The target is a MarR family transcriptional regulator from Alicyclobacillus.

Target sequence: MTNTLSPGVVRLERALRKLGKSITEPVIARIEGLTNGQIFMIYHINEVGSCTVSALAAKMEVKPSAITVMLDRLESHGYVIRERGTEDRRVVHVALTDEGKGVLERVIQMHNRLVHHHLAQLPECEVEQLLDTLEKLADIAATSDVDSILNDPICEP

Starting minibinder: EEEELSEEELERLMRKAAMLLLGFLIMKDEDFWEDVFGEEDEEEDEEEEIRREENRFLYREFMEMLEEDEDEDMDRLLRYLERQ

Backbone model:
């Protein structure tokens, strides 16, 4: 057990989890009737412009009955509209309302405000060092030979 | 030329960056991973099922955002922000 977890890994996980709870939960709590998944559904619809209900369920590998409930809840808050297709009435199209676009923008603005505020509580030099080190770690990971690190059997005689 | 962002491109990139960080932070919750990869419980009520499916939707959307070739876009966004 201890051979597979280092103190550094545990500290990293703990810090990231604390940041997640401190930043994301307050943002979502300020918008009644939205869950994390629903905000990401709103984001998806915003980026594609409109989509069919069947395409949404299939693409995300989510049960169609669950997609319908999720869309019912978004529609009840005025965030989406659904319309049957004129050529094939079995097809249902989904798009954001102006209110749906507005709530997405509010989530993003609140999230960005919190992150900015928290970073501003640190001395600028500490923020710079943190970001520089994090970027170096990301570059190291991105250029690593994962198969060599994991000792892939393909490479063993 | 590639450094200049239209207002629409700027908004899209800023929105995507925010959603990526938000999604990453959400995924650090232990309950999230249980919803996405855990086994379904026959005693699950409708609300629990919907929550599980919502987290699966989030996971799929986040992974799609990561799969897009974003290095150039994020470099453009960063250069824009550093000029401000």
């Amino acid at each position: 057990m201890t051979n597979t977890l280092s103190p550094g890994v545990v500290r990293l996980e703990r810090a990231l989890r604390k940041l997640g709870k401190s930043i994301t939960e307050p943002v979502i709590a300020r918008i009644e009737g939205l869950t994390n998944g629903q905000i990401f559904m709103i984001y998806h619809i915003n980026e594609v412009g409109s989509c069919t209900v069947s395409a949404l369920a299939a693409k995300m590998e989510v049960k169609p009955s669950a997609i319908t409930v999720m869309l019912d809840r978004l529609e009840s808050h005025g965030y989406v509209i659904r319309e049957r297709g004129t050529e094939d009435r079995r097809v249902v199209h989904v798009a954001l309302t102006d209110e749906g676009k507005g709530v997405l923008e509010r989530v993003i603005q609140m999230h960005n405000r919190l992150v900015h505020h928290h970073l501003a509580q640190l001395p600028e030099c500490e923020v710079e060092q943190l970001l520089d080190t994090l970027e170096k770690l990301a570059d190291i990971a991105a250029t690593s030979d994962v198969d060599s690190i994991l000792n892939d059997p393909i490479c063993e005689p | 030329e590639e450094e200049e962002l239209s207002e629409e491109e700027l908004e899209r990139l800023m929105r995507k960056a925010a959603m990526l960080l938000l999604g990453f932070l959400i995924m650090k919750d232990e309950d999230f991973w249980e919803d996405v990869f855990g086994e379904e419980d026959e005693e699950e009520d409708e609300e629990e099922e919907i929550r599980r499916e919502e987290n699966r939707f989030l996971y799929r959307e986040f992974m799609e955002m990561l799969e897009e070739d974003e290095d150039e876009d994020m470099d453009r966004l960063l250069r824009y922000l550093e000029r401000q």

All structures and binding changes described here come from computational prediction, not from laboratory measurement.

## Design 1: L22F/I26L

L22F/I26L, in the binder's first helix, is predicted to make it bind no differently from the starting design, our baseline. L22 lies against the target's T24 and H111, and the larger phenylalanine also reaches V27, I28, F40 and V107. At binder position 26, leucine keeps the target's N36 but lets go of T24. A gain and a loss may cancel, or neither may matter much. Neither mutation is kept.

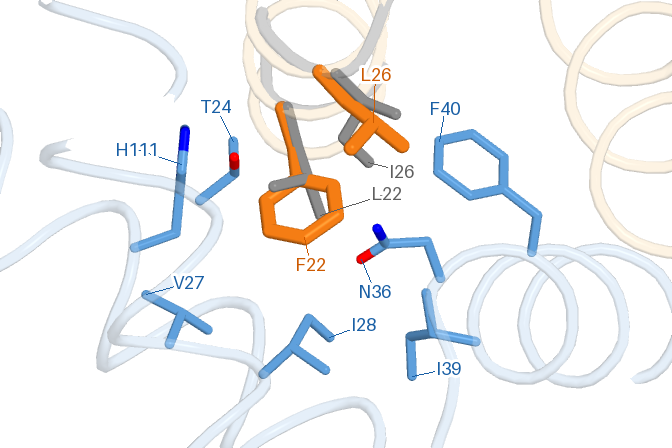
L22F/I26L, with old side chains in gray, new ones in orange, and target residues including T24, N36 and F40 in blue. Here and below, any dashes link polar atoms that lie close in one sampled model; some don't hold up in repeat predictions, and the text doesn't count them.

## Design 2: F57Y

The computed effect of F57Y on binding is negative. F57, on the binder's third helix, sits in a largely hydrophobic pocket formed by the target's F40, M41, H44, L56, M60, V62, I67 and M70. Tyrosine loses touch with H44, V62 and I67, and contacts shift elsewhere too. Its hydroxyl probably fits poorly among these nonpolar side chains, so F57 stays.

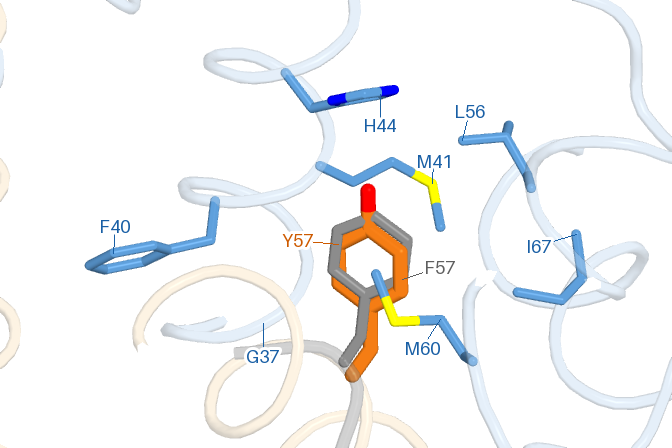
F57Y among target residues including F40, M41, H44, M60 and I67.

## Design 3: M19G

M19G appears detrimental to binding in the prediction. From helix 1, methionine reaches the target's F40, Y43 and I108, whereas glycine only grazes F40. The binder's L21 and L22 also lose the target's V115 and H111, respectively. Removing the side chain likely leaves a hydrophobic patch uncovered, and glycine's flexibility may loosen the helix as well. The baseline keeps M19.

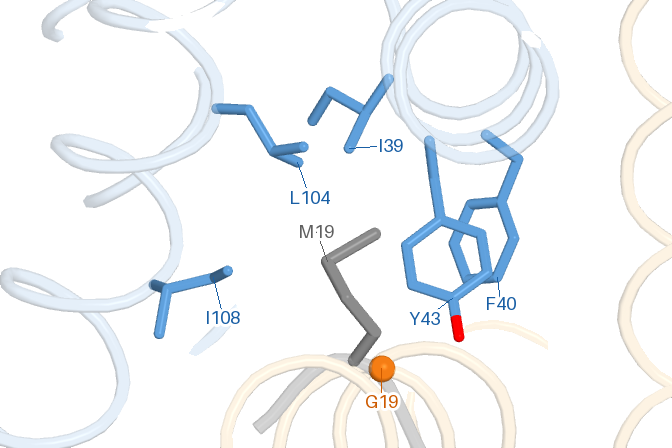
M19G opposite the target's F40, Y43, L104 and I108.

## Design 4: A18R

With A18R in place, the binder is expected to bind worse. The small alanine on helix 1 rests against the target's I108. Arginine keeps that contact and adds the target's N112, so the contacts alone don't explain the drop. A long, charged side chain may be costly to accommodate where a methyl group suffices. Alanine is retained.

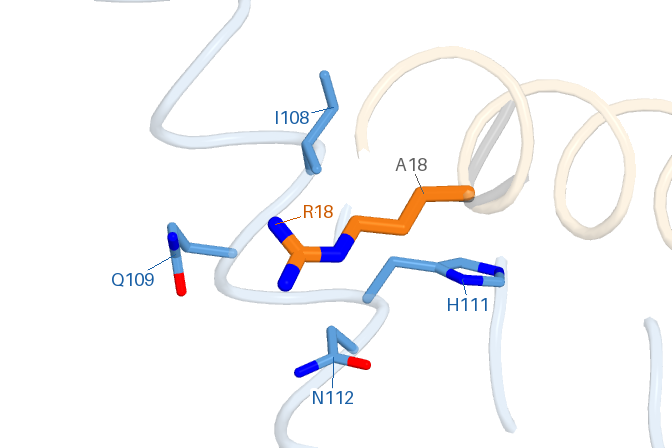
A18R beside the target's I108, Q109, H111 and N112.

## Design 5: E30V/E49D

E30V/E49D leaves modelled binding about as it is. E30, on helix 2, only brushes the target's R17, and valine finds no steady partner. On helix 3, aspartate preserves the salt bridge from position 49 to the target's K63, suggesting that the shorter acid can do the same job. The binder's M19 and F24 slip off the target's I108 and L16, respectively, with no evident net cost. The baseline is unchanged.

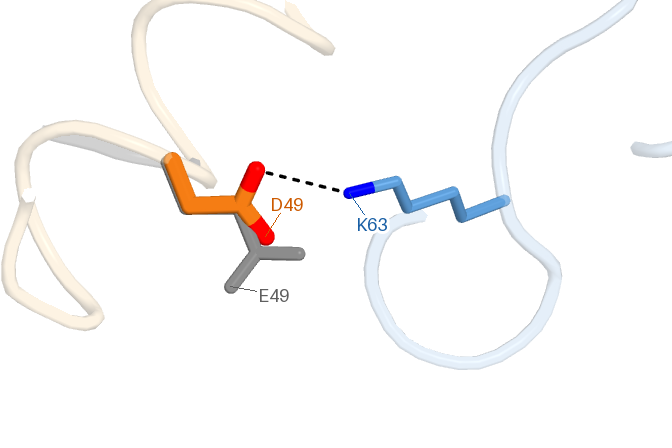
E49D next to the target's K63.

## Design 6: M65I

M65I makes essentially no difference to predicted binding. Methionine and isoleucine both lean on the target's Y43 from helix 3, so either hydrophobic shape seems adequate against that ring. The binder's M19 again loses the target's I108, which suggests that this one contact is dispensable. The mutation is not carried forward.

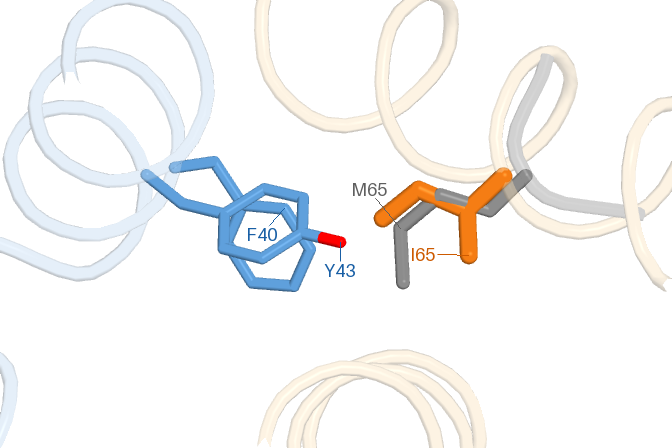
M65I with the target's F40 and Y43.

## Design 7: L22Y/E64Y

The effect of L22Y/E64Y on predicted binding is positive. On helix 1, Y22 keeps leucine's contacts with the target's T24 and H111, extends to V27 and F40, and hydrogen bonds to N36. On helix 3, E64 gives up a salt bridge with the target's K59, and Y64 instead lies against K59 and M60 while hydrogen bonding to the K59 backbone.

Both sites offer nonpolar surface beside a polar partner, which should suit a ring tipped with a hydroxyl. Phenylalanine at 22 brought no net gain in design 1, hinting that the hydroxyl matters, but neither tyrosine is tested alone and the credit cannot be divided. The double mutant becomes the baseline.

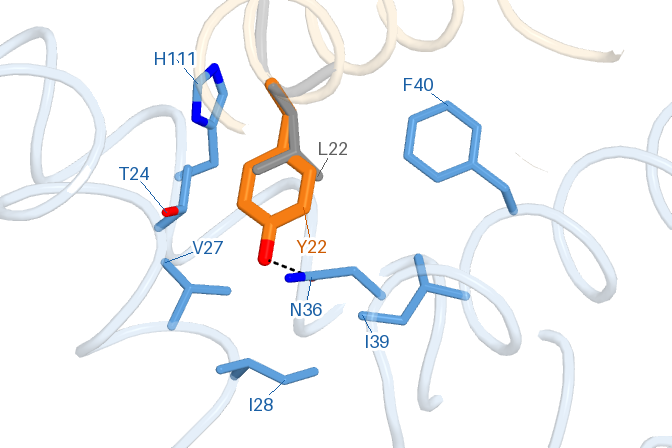
L22Y among target residues including T24, V27, N36, F40 and H111.

## Design 8: L25I

L25I appears to harm modelled binding. In the baseline, L25 on helix 1 covers the target's G20 and I23. Isoleucine keeps G20 but trades I23 for T24, and the binder's M19, L21 and I26 each lose a contact. Branching closer to the backbone may prevent the side chain from settling over the glycine and reaching I23, nudging the helix out of position. L25 stays.

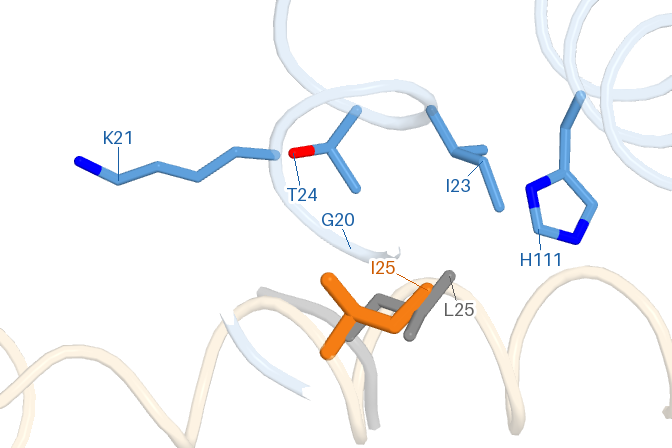
L25I facing the target's G20, I23 and T24.

## Design 9: M19L/L25N

Carrying M19L/L25N, the binder is predicted to bind worse. Leucine at 19 preserves methionine's contacts with the target's F40, Y43 and I108, whereas asparagine at 25 holds the target's G20 but loses I23. Farther away, the binder's E54 loses its packing against the target's Q38. A polar amide on a nonpolar patch makes L25N the likelier cause, although the pair does not isolate it. Both are dropped.

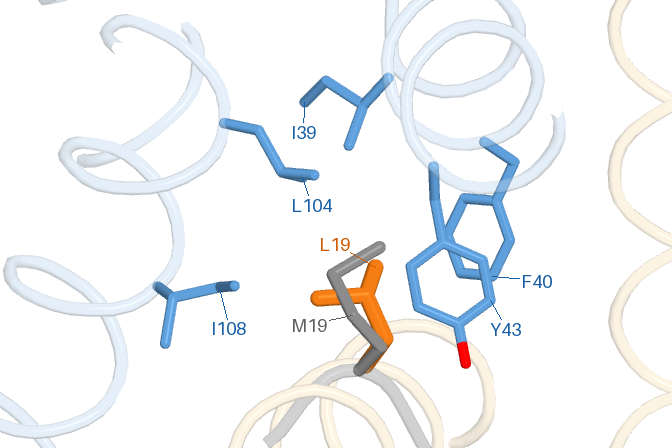
M19L opposite the target's F40, Y43, L104 and I108.

## Design 10: K16I/E54N

K16I/E54N greatly weakens predicted binding. The variant cannot be placed reliably on the target, so only the old contacts can guide us. K16 on helix 1 merely skims the target's Y43, while E54 on helix 3 hydrogen bonds to the target's T35 and Q38 and rests against M70. Asparagine is shorter and uncharged, and may be unable to sustain that network. This points toward position 54, though a contribution from K16I cannot be excluded. Neither mutation is kept.

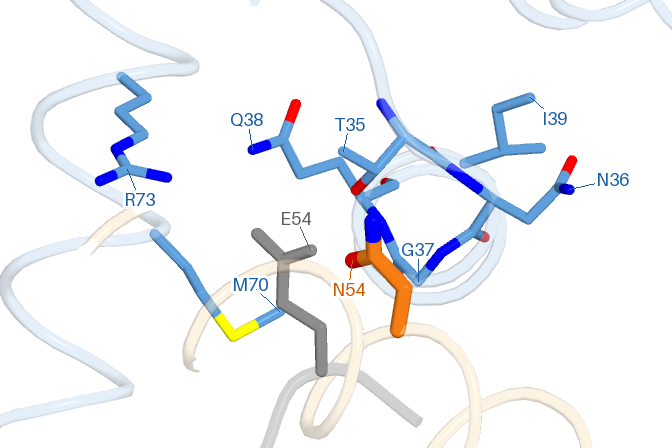
E54N, laid onto the earlier design's pose, with target residues including T35, Q38 and M70.

## Design 11: K28L

K28L is predicted to make the binder hold the target better. Both residues lie against the target's L16 and R17 from helix 1, but with leucine the binder's backbone also hydrogen bonds to R17. Leucine is plausibly a better neighbor for the target's L16, and removing a positive charge beside the arginine may let the helix settle closer. K28L joins L22Y/E64Y in the baseline.

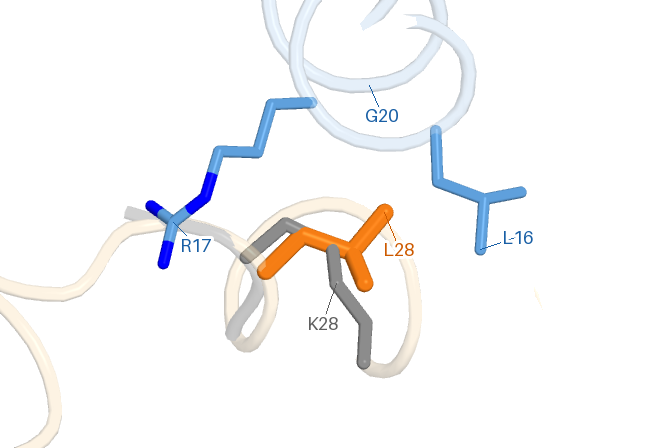
K28L beside the target's L16, R17 and G20.

## Design 12: L25F

The computed effect of L25F on binding is neutral. In the current baseline, L25 touches the target's G20, I23 and T24. Phenylalanine keeps G20 and I23, gives up T24 and picks up L19 and H111. Taken with isoleucine and asparagine, this suggests that the position needs a hydrophobic side chain able to reach I23, with no reward for further bulk. The baseline keeps leucine.

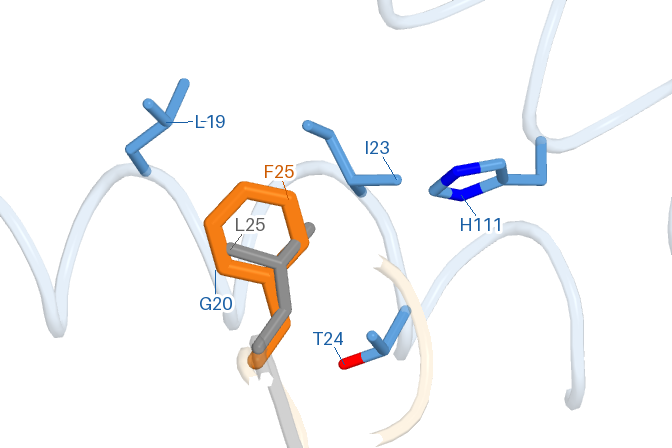
L25F against the target's L19, G20, I23, T24 and H111.

## Design 13: L58Q

L58Q appears unfavorable for binding in the model. L58, on helix 3, spans the target's N36, G37 and F40, and glutamine retains only F40. Because G37 has no side chain, it leaves a shallow surface that leucine's forked, nonpolar tip probably covers better than a flexible amide can. L58 is retained.

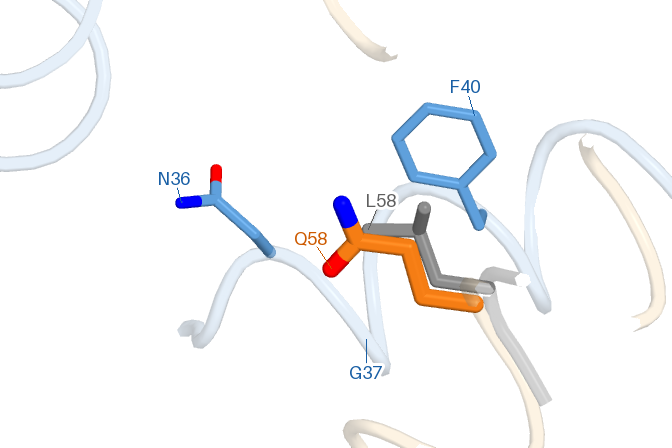
L58Q with the target's N36, G37 and F40.

## Design 14: E61V

With E61V, the binder is expected to bind about the same. Its E61, on helix 3, contacts the target's F40, Y43, H44 and M60 and hydrogen bonds to H44. Valine keeps the packing but cannot make the hydrogen bond, and the binder's F57 loses contact with the target's F40 and H44. Either those interactions contribute little, or a more hydrophobic residue here makes up for them. The mutation is not adopted.

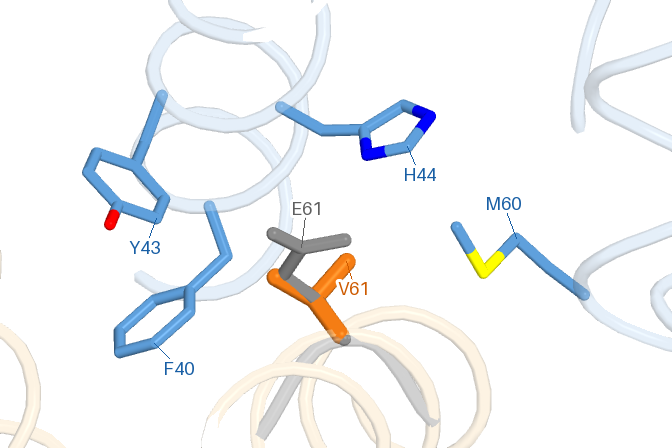
E61V among the target's F40, Y43, H44 and M60.

## Design 15: L25F/E61V

L25F/E61V leaves predicted binding essentially where it is. Each mutation behaves as it does alone: F25 exchanges the target's T24 for L19 and H111, while V61 keeps its packing without the hydrogen bond to the target's H44. The binder's F57 again loses the target's F40 and H44. The sites lie on different binder helices and show no sign of cooperating, so the baseline stands.

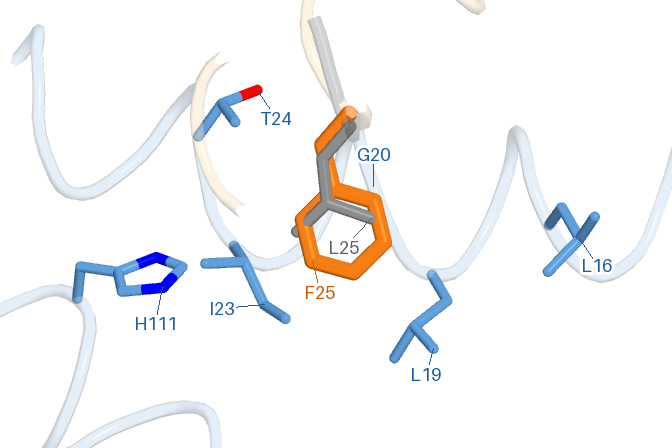
L25F in the double mutant, with target residues including L19, G20, I23 and H111.

## What this target wants from a binder

The best design is L22Y/K28L/E64Y, which is predicted to bind far better than the start and has a confidently modelled interface.

Final sequence: EEEELSEEELERLMRKAAMLLYGFLIMLDEDFWEDVFGEEDEEEDEEEEIRREENRFLYREFMYMLEEDEDEDMDRLLRYLERQ

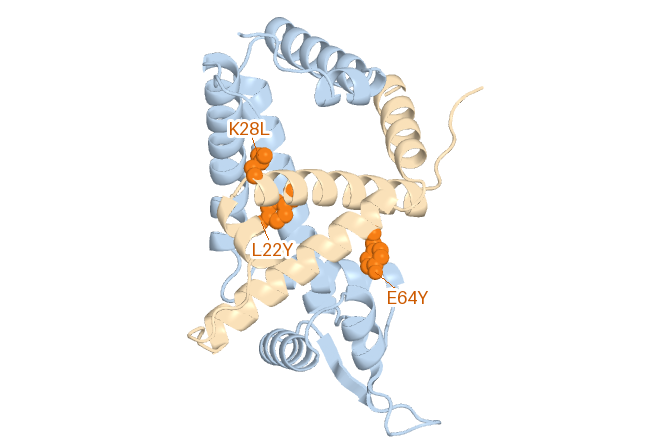
The final complex, with the target in pale blue, the binder in pale orange, and the side chains of L22Y/K28L/E64Y as orange spheres.

The predictions favor an interface carried by binder helices 1 and 3. Helix 1 does best with a mostly hydrophobic face: a small residue at 18, a substantial nonpolar one at 19 against the target's F40 and Y43, leucine or phenylalanine at 25 over G20 and I23, and leucine rather than lysine at 28 beside L16 and R17.

On helix 3, they favor phenylalanine in the pocket at 57, leucine at 58 over the target's G37, and probably glutamate at 54 for its hydrogen bonds to the target's T35 and Q38. Tyrosines at binder positions 22 and 64, each combining packing with a hydrogen bond, are favored as a pair. Positions 30, 49, 61 and 65 tolerate the substitutions tried, without predicted gain.

The binder changes to avoid are arginine at 18, glycine at 19, isoleucine and probably asparagine at 25, added polarity at 57 or 58, and the K16I/E54N combination. Touching more of the target does not by itself improve predicted binding, and what seems to count is how well each side chain matches the shape and polarity of the surface beneath it.